# Designing a helical minibinder for a Plasmodium yoelii YIR protein

This site on a YIR protein from Plasmodium yoelii 17X poses a problem of mixed chemistry. Its helices present a broad surface of aromatic and aliphatic side chains, interspersed with charges and bordered by polar loops. A binder has to cover the greasy parts while leaving the polar groups with either water or a partner. The starting design is a helical minibinder of 63 residues.

Target sequence: MYDDDFKKHCTNGNCVDDTDKINARCLYIFDTFFKNDSGLENDAKGNIYIVQYILIWLSYVLSLIKINQDDNRTFFYNNYIEKHHTYKTKINGLTGYQNYKDLIDENNYILSMDKSIIYKLYDAFSTLCDIYIEFDPKDLNCEKSSEKIITLVKISAIFMY

Starting binder: MKEEEKEEAKAILRKYLKKKGYSEEIISLAVNIKAKSLEGNEEEYAQLYRILKSKKFQEKLKQ

In silico complex, binder last:
């Protein structure tokens, strides 16, 4: 992950402003999960709900930067999501959605949440990895959080009876 | 995943977040969003977490 991967989303290969850098990272994430591979079919694009986590991250990082704006998220939407052609480029193989902007707009309520709620929500998702650490302390990357939660359900049912 | 297992996972997740001290508003939002991911490809969520936590990705985005 790397300067070249981000720089392709920067004007003339150079991101200067904090919002340009955030935009490059946002597009990198969307490309990672939704851009079609040229030759290999797999199930990588089946879960559109990952967009909700992307938007929680985006809302959080936009709240951290100081720009002379009333709402950094409104500024970012109007100047990047609405205008940048990559957000409006058609995604092949995604039924019901044409592009990244459509995915973002479906979940726009996350970009409109109160900043105090977004901060706490992002913090909550950062702590969900602790469930994994309690049951598998070597998995510090939270690689199977959903499966671990299901395992916790099964373990809790046994111990409660 | 069965609907019963999904509801039990949500209850455990809710109890965990309550123990950590989050408000009911935050717990309800987090549980609802995470519940949608319980039917998805969990490797994708792990990959997203790895990307978001990487040093180079977070560089210049924190204070």
């Amino acid at each position: 992950m790397y300067d070249d991967d981000f720089k392709k989303h920067c004007t003339n290969g150079n991101c200067v402003d904090d919002t340009d850098k955030i935009n490059a990272r946002c597009l990198y994430i969307f490309d990672t999960f939704f851009k079609n591979d040229s030759g290999l079919e797999n199930d990588a694009k089946g879960n559109i709900y990952i967009v909700q986590y992307i938007l929680i991250w985006l809302s959080y990082v936009l709240s951290l930067i100081k720009i002379n704006q009333d709402d950094n998220r409104t500024f970012f939407y109007n100047n990047y999501i609405e205008k940048h052609h990559t957000y409006k480029t058609k995604i092949n193989g995604l039924t019901g959605y044409q592009n990244y902007k459509d995915l973002i707009d479906e979940n726009n309520y996350i970009l409109s949440m109160d900043k105090s709620i977004i901060y706490k929500l992002y913090d909550a998702f950062s702590t969900l990895c602790d469930i994994y650490i309690e049951f598998d302390p070597k998995d510090l990357n939270c690689e199977k959080s959903s499966e671990k939660i299901i395992t916790l359900v099964k373990i809790s049912a046994i111990f409660m009876y | 995943m069965k609907e019963e297992e999904k509801e039990e996972a949500k209850a455990i997740l809710r109890k965990y977040l309550k123990k950590k001290g989050y408000s009911e508003e935050i717990i309800s939002l987090a549980v609802n969003i995470k519940a949608k991911s319980l039917e998805g490809n969990e490797e994708e969520y792990a990959q997203l977490y790895r990307i978001l936590k990487s040093k180079k990705f977070q560089e210049k985005l924190k204070q």

Every complex described here is a computed model, and every binding outcome is a prediction drawn from such models, not a measurement. Each variant is compared with the current lead, which at first is the starting design. All changes are in the binder.

## The first two helices and the charged rim

The first variant combines K20M and L29F, and is predicted to weaken binding severely. In the current lead, binder K20 on helix 1 only grazes target D130, while binder L29 on helix 2 rests against target M113. The variant has no reliably modelled position on the target, so its contacts cannot be read. A rigid phenyl ring may fit poorly where leucine sits, but the loss of the lysine could also matter. Neither change is kept.

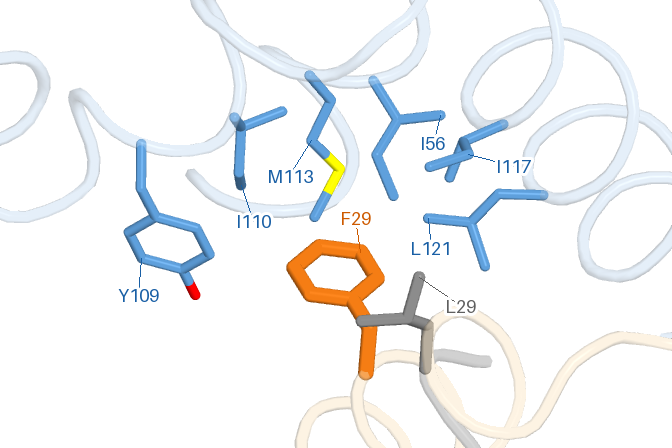
L29F among target M113, I117 and L121, with the old side chain in gray, the new one in orange and target residues in blue. Here and below, any dashes link polar atoms that lie close in one sampled model; the text counts only contacts that most of the models share.

With E42K and E59M, predicted binding stays about the same. Binder E42 on helix 3 lies against target E147, and the lysine only brushes target E143 and E147, despite its complementary charge. On helix 4, binder M59 reaches target K21, I22, R25 and V61, where the glutamate has no lasting contact. However, binder L61 loses target I22 and R25, so the methionine may largely take over surface that is already covered. The starting design remains the current lead.

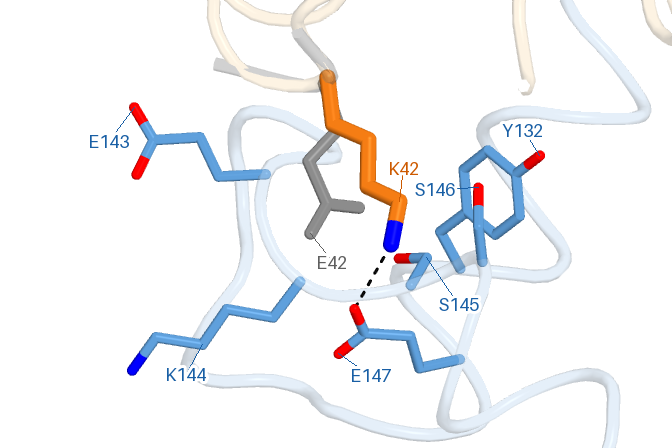
E42K beside target Y132 and the stretch from E143 to E147.

E5N also leaves the modelled interaction essentially unchanged. The glutamate, near the start of helix 1, skims target V153 and K154, and the shorter, neutral asparagine settles against target I158. Elsewhere, hydrogen bonds are both gained and lost. This looks like an exchange of peripheral contacts, and it is not carried forward.

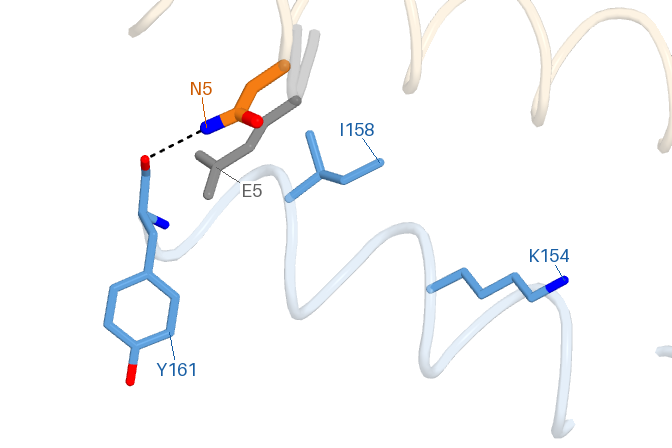
E5N near target K154, I158 and Y161.

## The aromatic center and its surroundings

Y49W and S54D together are predicted to strengthen binding. The tyrosine at binder position 49, on helix 3, contacts only target Y53. Tryptophan keeps that contact and extends to target Y122, F125, S126 and C129, plausibly because its larger ring system can bridge neighboring target helices. In the following loop, binder S54 hardly meets target M1, whereas the aspartate lies against target Y2 and hydrogen bonds to it. The binder also shifts on the target. This pairing cannot apportion the credit, and both changes enter the current lead.

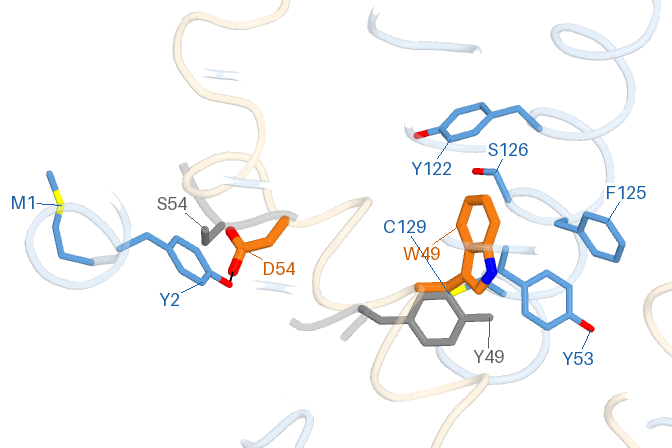
Y49W and S54D with target M1, Y2, Y53, Y122, F125, S126 and C129.

The predicted effect of K15I is positive. Neither lysine nor isoleucine at this helix 1 position holds a contact with the target, and some contacts disappear elsewhere, including a hydrogen bond from binder E42 to target Y132. The contacts do not explain the gain, though an effect on the binder's own packing is possible. K15I is carried forward.

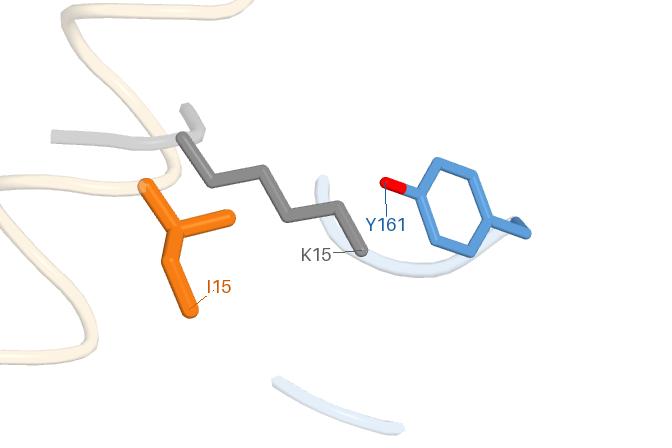
K15I with target Y161.

Y45L makes no appreciable difference to predicted binding. The tyrosine on helix 3 sits against target Y53 and E143. Leucine keeps target E143 and trades target Y53 for target Y49. Either hydrophobic side chain seems able to find an aromatic partner here, and the current lead retains its tyrosine.

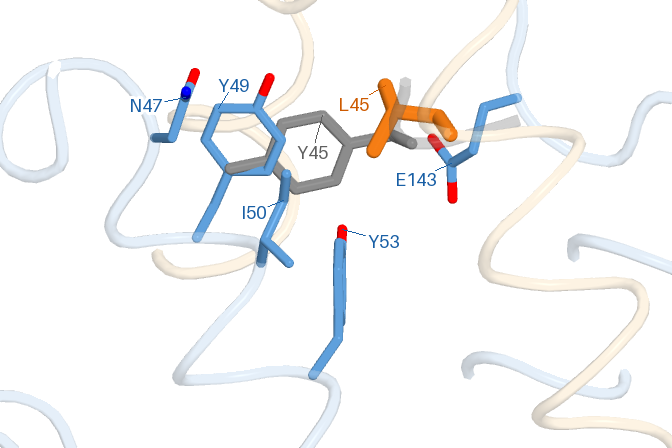
Y45L among target N47, Y49, I50, Y53 and E143.

With I33R, the modelled interaction gets weaker. Binder I33 on helix 2 nestles among target Y53, I56 and F125. Arginine retains target F125 but otherwise turns to target Y109, with which it forms a hydrogen bond, and the binder adopts a different pose. A long, charged side chain probably suits this nonpolar cluster poorly, even with a polar partner within reach. Isoleucine stays.

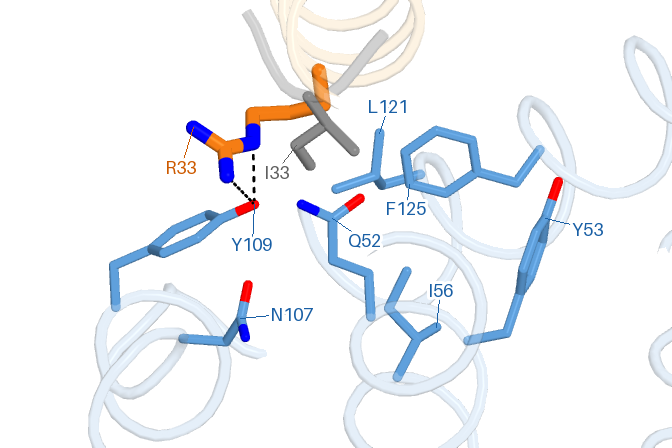
I33R with target Y53, I56, Y109 and F125.

## The end of helix 2 and the connecting loops

K36G is predicted to strengthen binding. The lysine lies along target Y49, a contact that glycine all but gives up. Elsewhere, binder M1, L13 and L17 gain contacts with target S146, I149 and L128, respectively, while helix 3 loses a little packing. Glycine usually costs helix stability, but removing this side chain may let helix 1 settle closer to the target. The change joins the current lead.

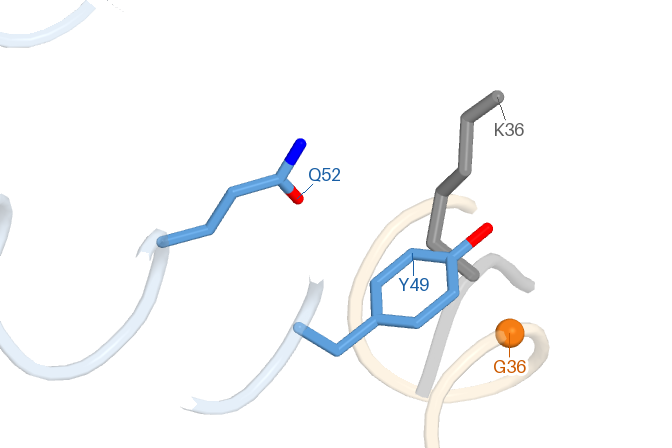
K36G beside target Y49 and Q52.

For A35M with D54S, the predicted effect is strongly negative. Binder position 35 has no lasting target contact as either alanine or methionine. Binder D54 by now only grazes target M1 and R25, and the restored serine only grazes target Y2. The pose shifts, and binder K34 loses both its packing against target L128 and its hydrogen bond to the backbone of target C142. Added bulk on helix 2 or an altered loop could be responsible, and the two cannot be separated. Both changes are dropped.

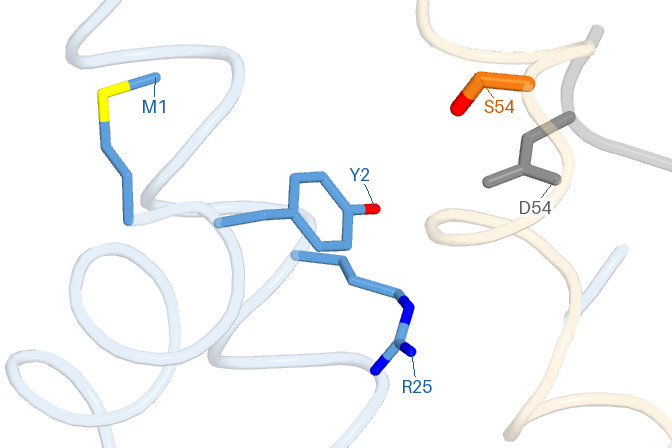
D54S near target M1, Y2 and R25.

Combining A11E and G36Q is predicted to weaken binding. Binder position 11 stays out of steady contact before and after. Glutamine at binder position 36 recovers the packing against target Y49 that glycine lacks, and adds a hydrogen bond to target Q52. Meanwhile, binder M1 loses target S146, and binder E8 and I12 lose target I150. The local gain may come at the expense of helix 1, but this variant cannot assign the loss to either change. The current lead stands.

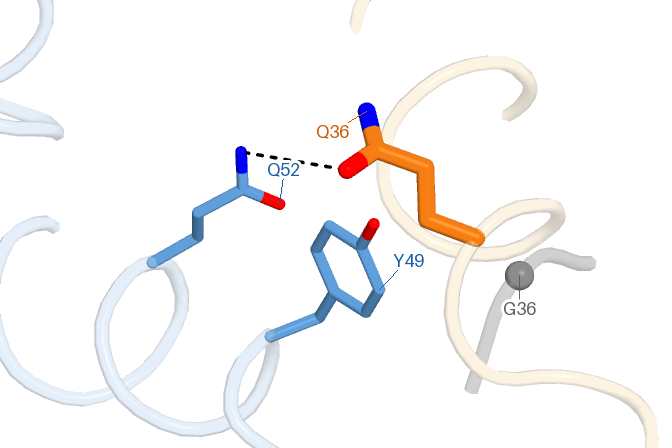
G36Q beside target Y49 and Q52.

G40A makes the modelled interaction much weaker. This position lies in the loop between helices 2 and 3, and neither residue engages the target. Contacts rearrange at a distance, with binder L13 losing target I149 and binder E25 losing target I117, while others form. Direct contacts do not account for so large an effect. Glycine permits backbone angles that are unfavorable for alanine, so it may support a turn that positions both helices. It is retained.

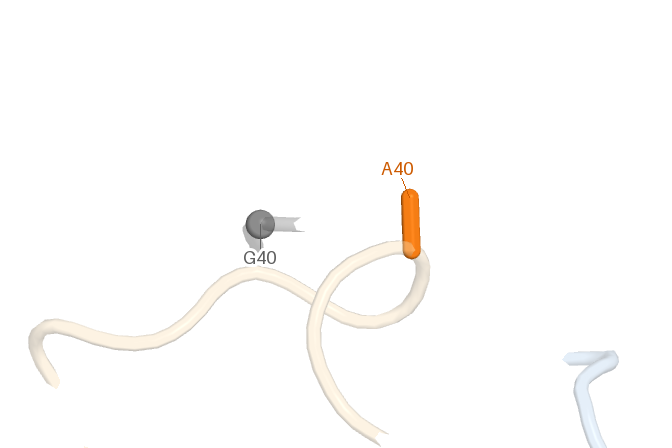
G40A, with the old binder laid onto the new pose and no target residue close enough to be drawn.

## Beside the contact faces of helices 1 and 2

The predicted effect of I27T is negative. Neither side chain at this helix 2 position has a steady target partner. Further along the helix, binder K34 loses its hydrogen bond to the backbone of target C142, and binder S37 loses its packing against target Y49. The smaller, more polar threonine may loosen the binder's internal packing and so disturb the helix. The change is set aside.

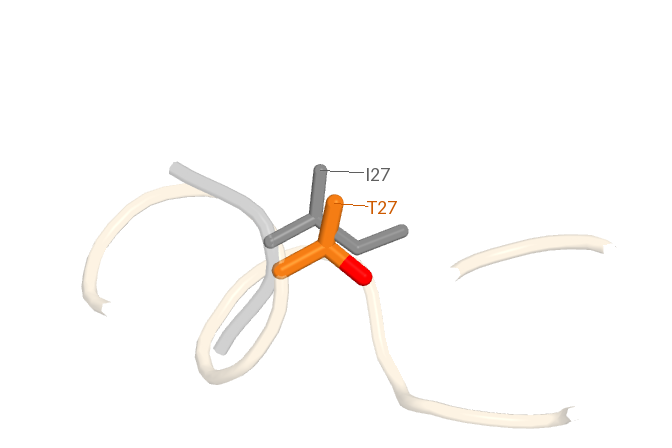
I27T, with no target residue close enough to be drawn.

On its own, A11E is predicted to weaken binding. Again, neither alanine nor glutamate holds a target contact, yet binder L13, K20 and Y22 lose packing against target I149, T127 and D123, respectively. An indirect effect on the placement of helix 1 is a plausible cause, and alanine stays. Because A11E is unfavorable alone, its earlier pairing with G36Q does not establish that glutamine at position 36 is harmful.

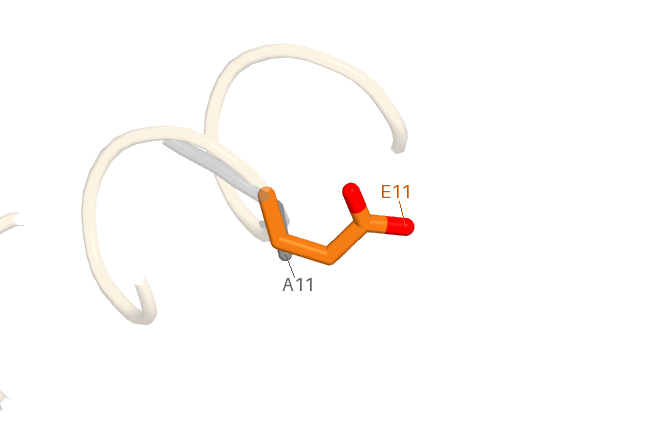
A11E, with no target residue near enough to appear.

## The contact faces of helices 3 and 4

The modelled interaction gets weaker with A46E. The alanine on helix 3 fits against target N141. Glutamate instead reaches target E143 and K144 and hydrogen bonds to the backbone of target K144 and S145. At the same time, binder M1, E8 and L13 lose their contacts with target S146, I150 and I149. The new hydrogen bonds may not repay that lost packing or the cost of placing a carboxylate near the acidic target E143. The change is not kept.

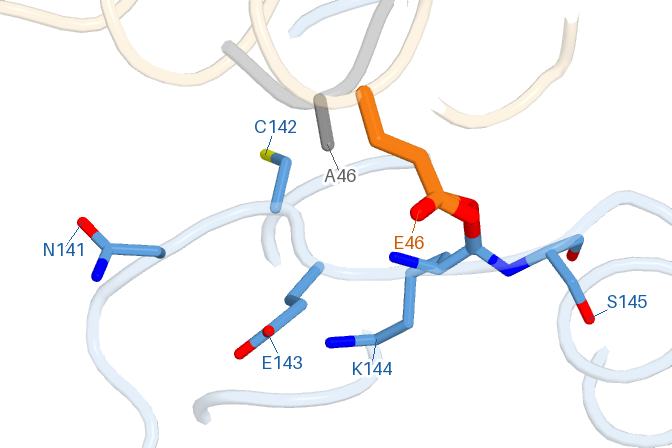
A46E along the target loop from N141 to S145.

W49Y is predicted to weaken binding sharply. In the current lead, binder W49 contacts target Y53, Y122, F125, C142 and E143, and hydrogen bonds to the last of these. The restored tyrosine reaches only target Y53. Since binder D54 remains in place, this variant isolates the contribution of tryptophan in the current lead. Its indole appears to tie the aromatic cluster to the adjacent target loop in a way that the smaller ring cannot. Tryptophan stays.

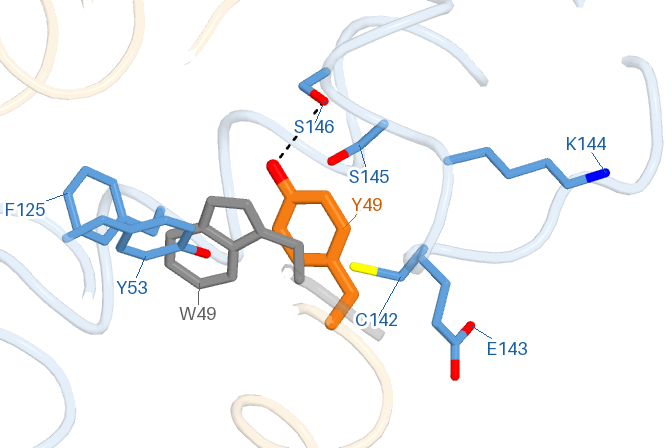
W49Y with target Y53, F125 and the stretch from C142 to S146.

For L61Y, the predicted effect is strongly negative. The leucine on helix 4 sits among target D18, I22, V61, L64 and I65. Tyrosine keeps target D18, I22 and I65 but loses target V61 and L64, and distant contacts made by binder M1, E8 and K34 also go. This mostly aliphatic patch seems to suit a compact, branched side chain better than a long, flat ring with a polar tip. Leucine is retained.

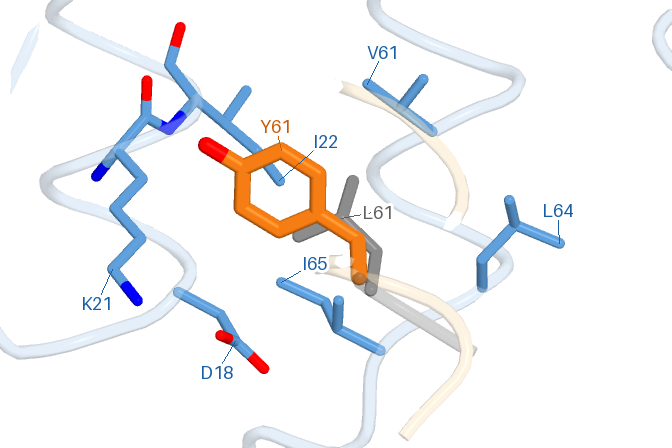
L61Y among target D18, K21, I22, V61, L64 and I65.

## The whole interface

The best design carries K15I, K36G, Y49W and S54D. It is predicted to bind much more strongly than the starting design, and its interface is modelled with confidence.

Final binder: MKEEEKEEAKAILRIYLKKKGYSEEIISLAVNIKAGSLEGNEEEYAQLWRILKDKKFQEKLKQ

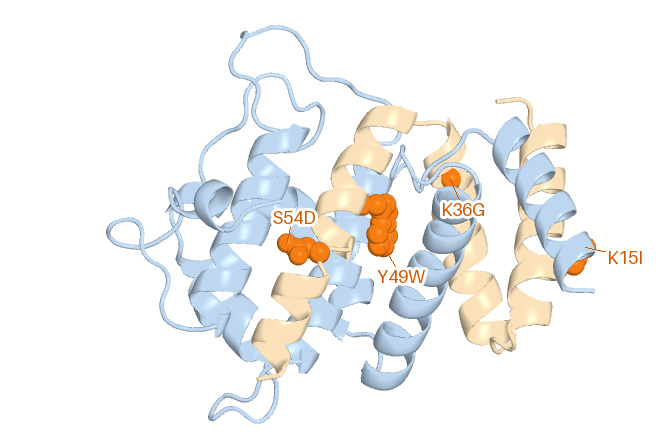
The final complex, with the target in pale blue, the binder in pale orange and the side chains that differ from the start as orange spheres.

The predictions favor hydrophobic side chains matched in shape to each patch. The clearest case is tryptophan at binder position 49, spanning target Y53, Y122 and F125 and reaching target E143. Isoleucine is preferred to arginine at binder position 33, against the same aromatic cluster, and leucine to tyrosine at binder position 61, against the aliphatic patch. Binder position 45 accepts either tyrosine or leucine.

Around this center, binder I12, L13, Y16 and L17 cover the surface formed by target L128, I149, I150 and V153. Binder Y22 hydrogen bonds to target D123 and T127, and binder K34 and K53 form salt bridges with target E143 and D130. These roles come from the final model alone, since no variant changes those positions.

The predictions also depend on binder residues with little or no target contact. They favor alanine at 11, isoleucine at 15 and 27, and glycine at 36 and especially 40, while the evidence for aspartate at 54 comes only from paired changes. They argue against charge in the aromatic cluster, glutamate in place of the small side chain at binder position 46, and new hydrogen bonds that come at the cost of packing elsewhere, particularly along helix 1.